# Replacements in a minibinder against a putative pyridoxamine 5'-phosphate oxidase domain

The starting design is a 94-residue minibinder, and its target is a pyridoxamine 5'-phosphate oxidase putative domain-containing protein from Actinomycetota, possibly just one domain of it.

Target sequence: MSVRIDPTQVAGAVARRPFAYVITVSSDDGPHVRAVVAQWLGESFVARVGRRTTNNVEETGTATIVWPPLSVGERRHEYDDHTVIADCSAKCRDNGDSHELTAKPKGAVWHRPAK

Starting design: MKVSKKEAKKALDRMWELVEELEEAAEEGDKERFKKLGKEFKEAYKIAKQTDDLRIKKYAYAAVAIVEGKKYYAKEVYGWKDEDFEDISFGFDD

Here is the predicted structure of the unmutated complex.
Amino acid sequence: MSVRIDPTQVAGAVARRPFAYVITVSSDDGPHVRAVVAQWLGESFVARVGRRTTNNVEETGTATIVWPPLSVGERRHEYDDHTVIADCSAKCRDNGDSHELTAKPKGAVWHRPAK
Amino acid sequence: MKVSKKEAKKALDRMWELVEELEEAAEEGDKERFKKLGKEFKEAYKIAKQTDDLRIKKYAYAAVAIVEGKKYYAKEVYGWKDEDFEDISFGFDD
């Protein structure tokens, strides 16, 4: 079951979620996934990523960010048991030994398994 | 085509049910149950990813990401070992 989140509301929706996963397309056997702390800066999420994520983003211009549900004991509100999934346009910038992802949400949902 | 949209959607739904059960098993320290559920999760993923439907693929990848995160947490916090995850690896590295 998915409930749409307006892209401009994603930052508020994930404000209590401590970290996320960045998914990018890989030419290998599966998706490439990296755990990040995604920080909202104006219009975009910013996160530190590695070379595989950077290479994938440089070729596709996109990333999907997934925020898991809050832990059971931390759930207080209606959507705290939902995963947030955001489709983003994305860029990466090389800062010496680190890479910085900038990801702007274009579409997002609250997602939970159907009963 | 490898599988129908209906088949892939059914497998995807099963994946997301298993995400919740895997989380429960990890929090309870139940390695045997986690392995058993993980194998079922992997089989469902194999079906779901064979679709041409990009939305189903995206949601399958999201489920994989959450399970990989649960594996990482179990290793770092509960001291689980690599052999506890032998049959459920999807490629988490940079």

All structures and outcomes here are model predictions, and none has been checked by experiment.

The binder's third helix lies across the target's strands. Its Y61, A62, A65 and I66 cover a largely hydrophobic surface that includes target Y21, I23, P31, V33 and V66, while its K58 pairs with target D87 and its Y59 rests on target I85 and H111. From the first helix, W16 and E20 reach the area around target P113. The binder's tail, F92 to D94, runs beside target H32, V33 and R34. Each round is compared with the best design so far.

## The third helix near target P31

Round 1 tries Y61W, where the binder's tyrosine lies against target I23 and P31. The design ranks about the same, and the tyrosine stays. Tryptophan keeps those partners and extends to target V25, but the wider coverage brings no clear predicted benefit in this design.

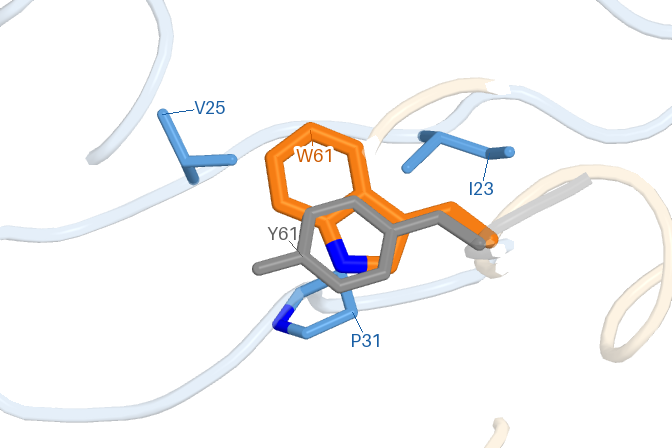
Y61W beside target I23, V25 and P31, with the old side chain gray, the new one orange and target residues blue. Each close-up shows one of several predicted models, with close polar atoms joined by dashes; only those that persist from model to model count as bonds in the text.

## The tail

Round 2 makes F92I in the tail, whose phenylalanine touches target Y21 and V33. The ranking is essentially unchanged, so the replacement is set aside. Isoleucine holds V33 and gives up Y21, which suggests that the ring's contact with Y21 contributes little.

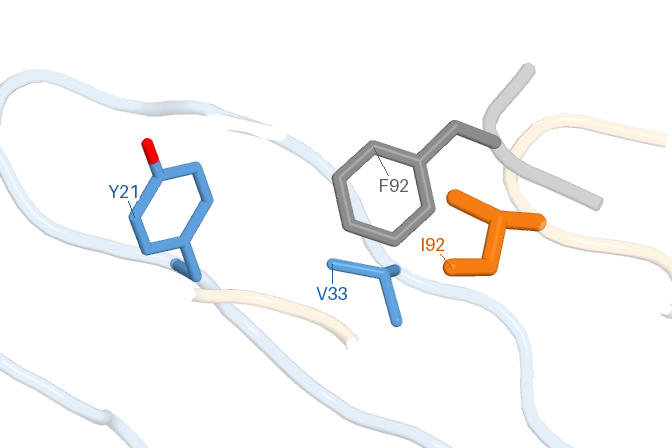
F92I with target Y21 and V33.

Round 3 combines F92I+D93V. Binder F92 sits on target Y21 and V33, while D93 makes a backbone hydrogen bond to target H32 and a salt bridge with R52. The pair ranks better, and both replacements are carried forward. I92 now meets target P31 and V33 and forms a backbone-to-backbone hydrogen bond with V33; V93 also leans on V33. Elsewhere, binder A62 loses target I85. Since F92I alone was neutral, valine probably matters, by itself or with isoleucine. Both are beta-branched and suit an extended chain lying along a strand.

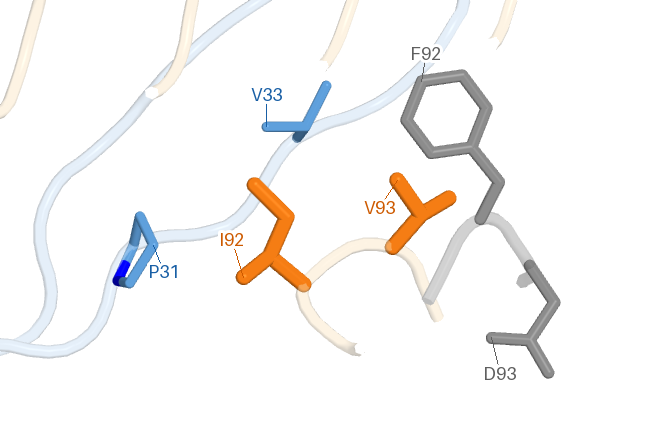
F92I+D93V near target P31 and V33, with the old binder laid onto the new pose.

Round 4 tests I92E+D94Q. The isoleucine lies on target P31 and V33 with its backbone bonded to V33, and the aspartate touches and hydrogen-bonds to target H32. The modelled interaction gets weaker, and neither replacement is kept. E92 only grazes P31 and loses the backbone bond, while Q94 touches H32 without a hydrogen bond. A charge on a hydrophobic patch is a plausible cost, but the two effects cannot be separated.

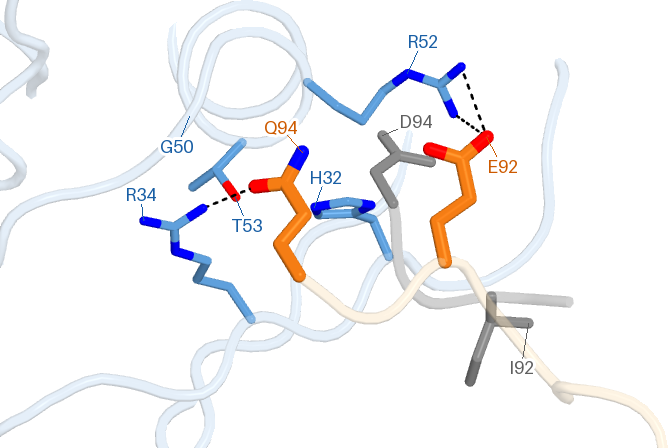
I92E+D94Q with target H32, R34, G50, R52 and T53, the old binder laid onto the new pose.

## The helices over the target's strands and loops

Round 5 introduces E23K in the first helix, where the glutamate forms a salt bridge with target R75. It scores below the best design so far and is dropped. Lysine puts a positive charge near the arginine, probably turning attraction into repulsion. The salt bridge from binder E20 to target R112 also disappears, as does the contact between binder K58 and target T64.

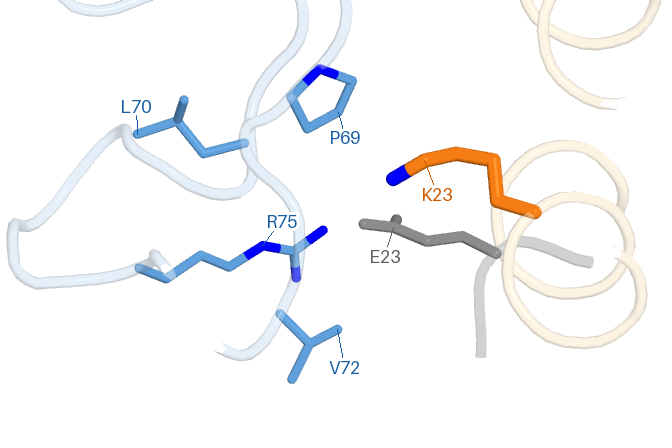
E23K with target P69, L70, V72 and R75.

In round 6, Y59L replaces a tyrosine resting on target I85 and H111. This is predicted to impair binding, so Y59 remains. Leucine retains H111 but loses I85, and binder E20 again loses its salt bridge to target R112. The longer, flat ring seems better able to span this part of the sheet.

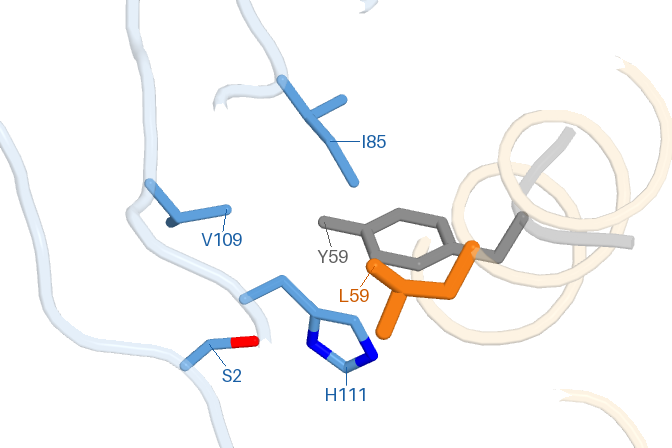
Y59L with target S2, I85, V109 and H111.

Round 7 applies Y73D to a third-helix residue with no consistent contact with the target. The design ranks worse and is discarded. Aspartate has no consistent partner either, so the contacts do not explain the result.

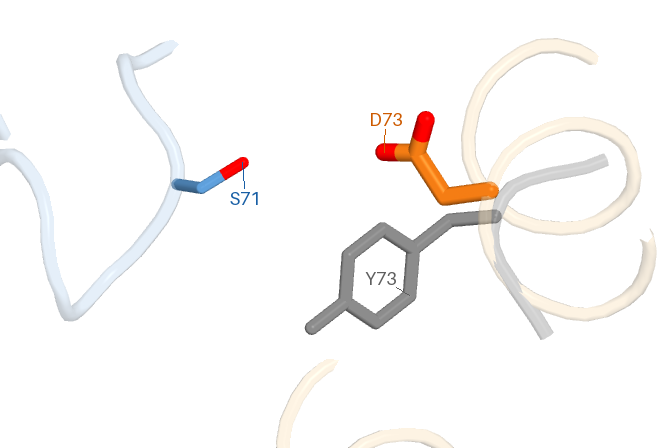
Y73D near target S71.

Round 8 places Y61W in the design carrying I92 and V93, with the tyrosine still against target I23 and P31. It scores above the best design so far, and W61 is adopted. As in round 1, the larger ring adds target V25. The differing outcome may reflect the altered tail, which now shares target P31 with position 61, though the tryptophan's own contacts do not distinguish the two cases.

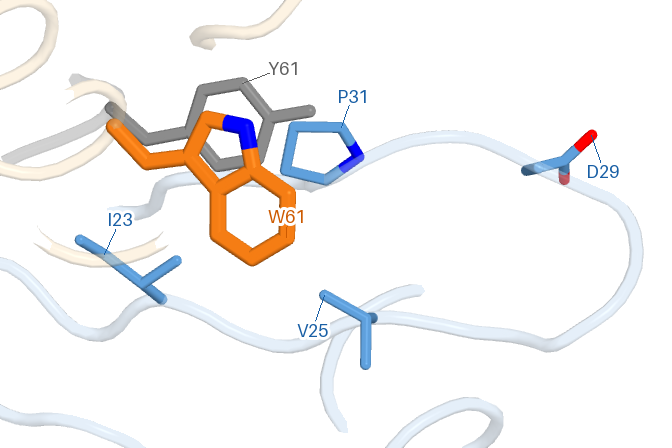
Y61W with target I23, V25, D29 and P31.

Round 9 makes K58M at the lysine that forms a salt bridge with target D87. The design ranks far worse, and lysine is retained. No reliable bound arrangement emerges, so there are no new contacts to interpret. Methionine is similar in length but uncharged, which points to the positive charge as the useful feature.

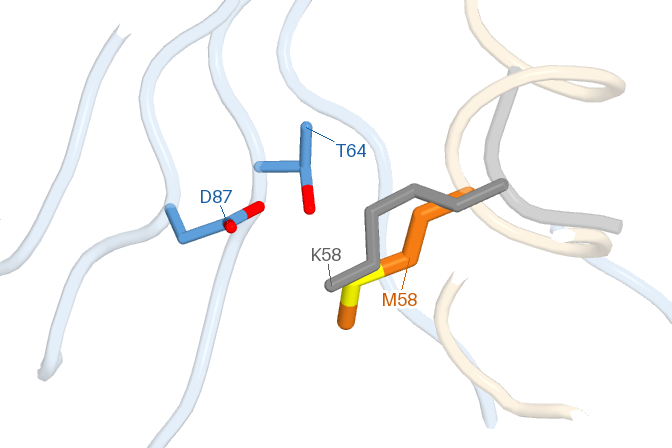
K58M with target T64 and D87.

Round 10 tries W61M, where the ring covers target I23, V25 and P31. The modelled interaction weakens, and W61 stays. Methionine keeps I23 and P31 but exchanges V25 for V33. Binder I92 loses target P31, while binder I66 gains target P68. A broad, rigid ring probably fills this patch better than a thin, flexible chain.

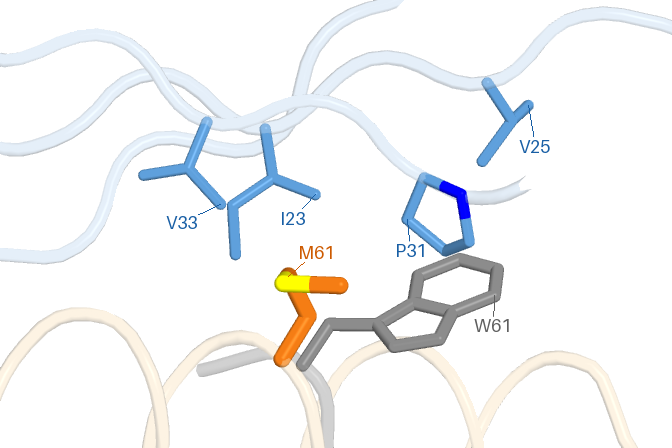
W61M with target I23, V25, P31 and V33.

Round 11 brings A65N to an alanine facing target Y21 and V33. It scores far below the best design so far and is rejected. The binder can no longer be placed on the target with confidence. Asparagine likely asks for more room, and more hydrogen-bonding partners, than this close hydrophobic contact offers.

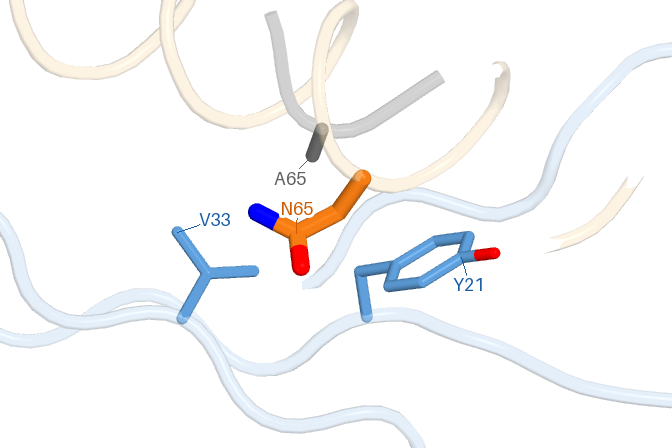
A65N with target Y21 and V33.

## Target P31, V33 and the neighboring sheet

Round 12 tests I92Y. In the best design so far, the isoleucine touches target P31 and shares a backbone hydrogen bond with V33. Predicted binding is greatly impaired, and the replacement is dropped. Tyrosine preserves both interactions. Elsewhere, binder A62 gains target I85, I66 trades target T83 for P68, and D94 gains a salt bridge to target R34 while E20 loses its own to R112. These mixed shifts do not account for so large a fall.

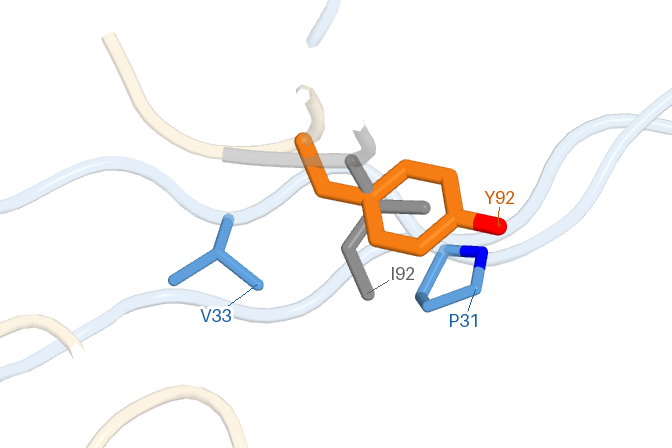
I92Y with target P31 and V33.

Round 13 makes I92L, starting from the same contact with target P31 and backbone bond to V33. This design also ranks far worse and is left behind. Leucine keeps both, and binder D94 even gains a salt bridge with target R34. The contacts offer no explanation for the difference between the two isomers.

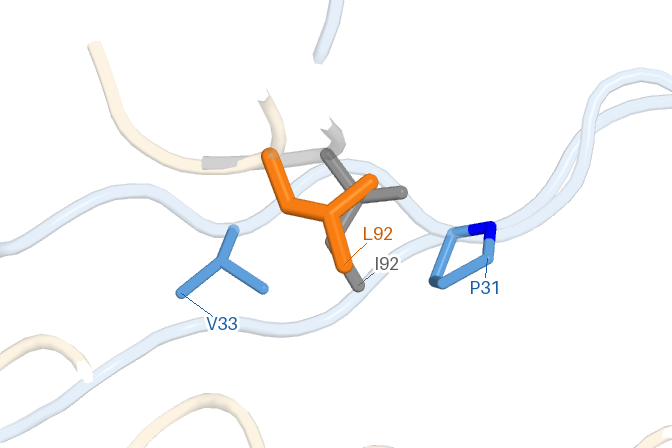
I92L with target P31 and V33.

In round 14, A62F replaces a third-helix alanine that sits against target V66. The modelled interaction gets much weaker, so alanine stays. No dependable pose is found. The helix lies close to the sheet here, and a phenyl ring probably cannot fit without pushing it away.

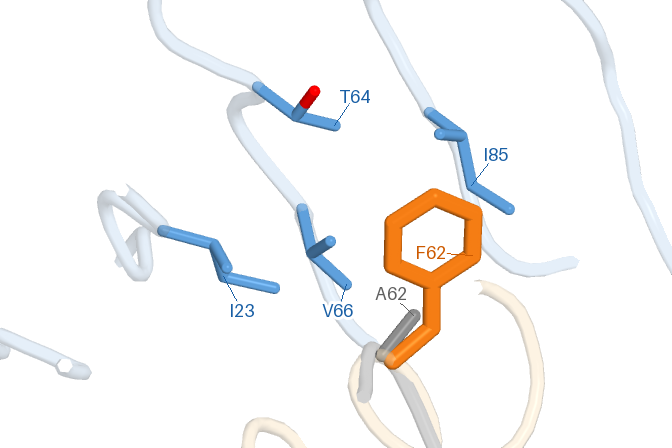
A62F with target I23, T64, V66 and I85.

Round 15 tries I92F, with the isoleucine still on target P31 and backbone-bonded to V33. It is predicted to improve binding and is carried forward, restoring the starting residue beside V93. Phenylalanine touches both P31 and V33, although the backbone bond is not seen in this model. Fuller nonpolar coverage may help. Tyrosine's poor showing could then reflect an unwelcome hydroxyl, but that is only an inference.

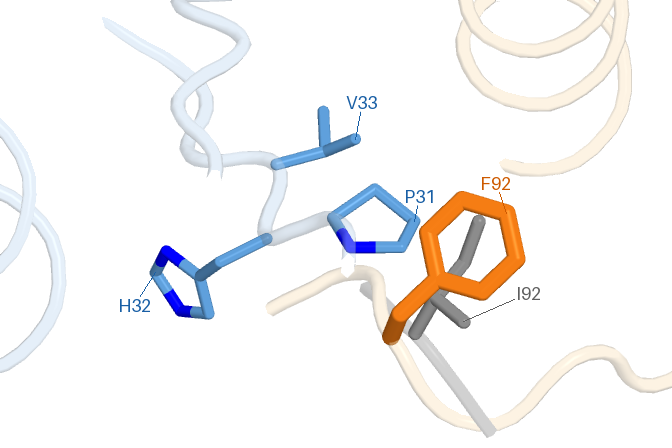
I92F with target P31, H32 and V33.

## Around target Y21, D87 and V33

Round 16 introduces G69H in the third helix, where glycine makes only marginal contact with target Y21. The design ranks better and becomes the best design so far. Histidine settles against target F19, Y21 and P68 and hydrogen-bonds to Y21. Binder E23 gains target V72, while A65 loses target V33 and binder K70 comes near the like-charged target R75. The likely benefit is a ring that fills vacant space and supplies a polar partner; replacing glycine may also steady the helix.

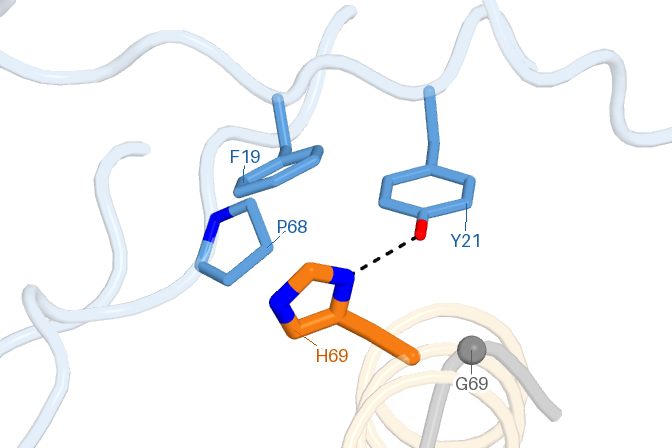
G69H with target F19, Y21 and P68.

Round 17 applies K58E to the lysine paired with target D87. The score falls far below that of the best design so far, and K58 is kept. Glutamate hydrogen-bonds to target T64 but brings a negative charge close to D87, and binder E20 no longer lies against target R112. Together with K58M, this suggests that the site needs a positive charge.

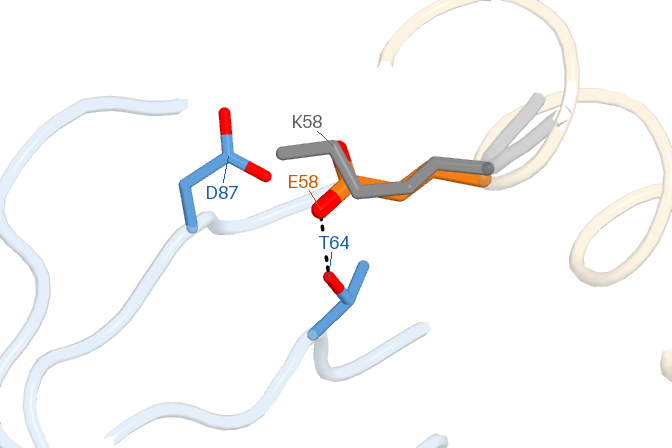
K58E with target T64 and D87.

Round 18 makes F92I in the design carrying H69. Here the phenylalanine touches target P31 and V33 and does show the backbone bond to V33. The two designs rank about equally, so F92 remains. Isoleucine reproduces all these interactions, suggesting that the advantage of phenylalanine in round 15 depends on the rest of the design.

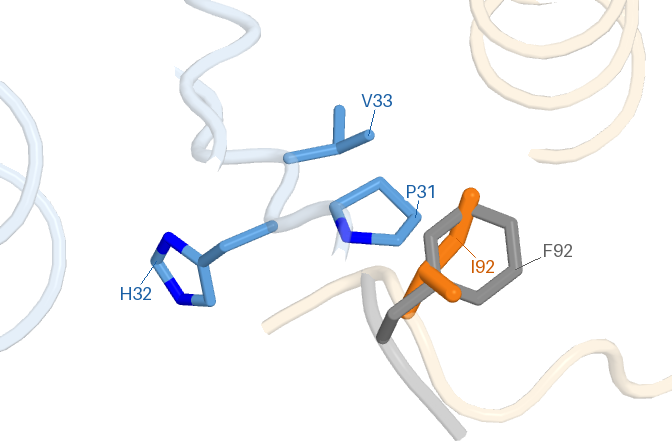
F92I with target P31, H32 and V33.

Round 19 tests A65L, where the alanine now touches target Y21. The design ranks far worse and is not kept. Leucine reaches target Y21, I23, V33 and V66, and binder I66 gains target P69. However, binder W16 loses target I85, I66 loses target V66, and V93 loses target V33. Leucine appears to act as a wedge that displaces other contacts. Since asparagine also fared badly, size is the likely shared problem.

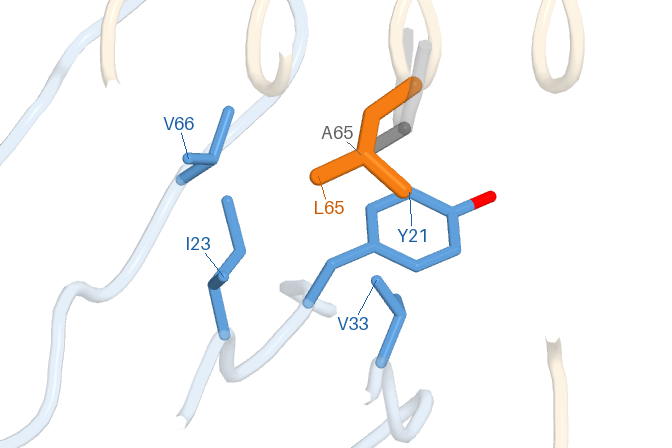
A65L with target Y21, I23, V33 and V66.

## The complex and the target's preferences

The best design overall comes from round 16 and carries Y61W+G69H+D93V, with position 92 back at phenylalanine. It ranks far better than the start, and its interface is predicted with confidence.

Final design: MKVSKKEAKKALDRMWELVEELEEAAEEGDKERFKKLGKEFKEAYKIAKQTDDLRIKKYAWAAVAIVEHKKYYAKEVYGWKDEDFEDISFGFVD

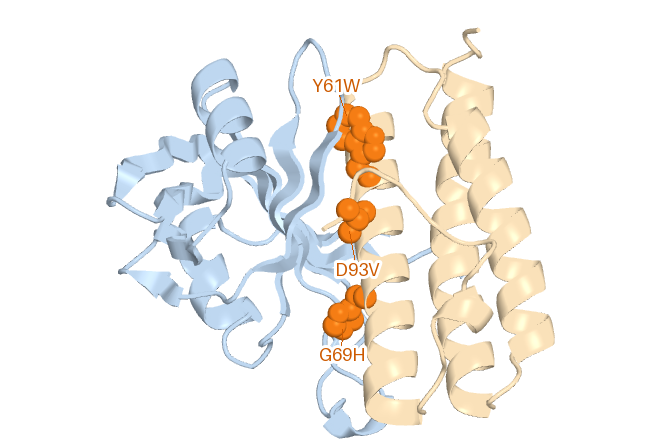
The whole final complex, with the target pale blue, the binder pale orange and the side chains that differ from the start as orange spheres.

The predictions favor a third helix that lies close to the target's sheet, with small alanines at binder positions 62 and 65 and rings where there is room. These are Y59 over target I85 and H111, W61 over target I23, V25 and P31, and H69 against target F19, Y21 and P68. Binder W16 and I66 also sit in the interface, although neither was varied, and Y73 is preferred over aspartate for unclear reasons.

Charges should complement the target, with binder K58 facing D87 and binder E23 facing R75. Along target P31 to V33, the favored tail has phenylalanine or isoleucine at 92, valine at 93 and the original aspartate at 94, which hydrogen-bonds to target H32.

The models argue against enlarging binder positions 62 or 65, removing the charge at 58, reversing it at 58 or 23, trading the rings at 59 or 61 for leucine or methionine respectively, and placing leucine or tyrosine at 92. Extra contacts appear to help only when the helix and tail can stay seated around them.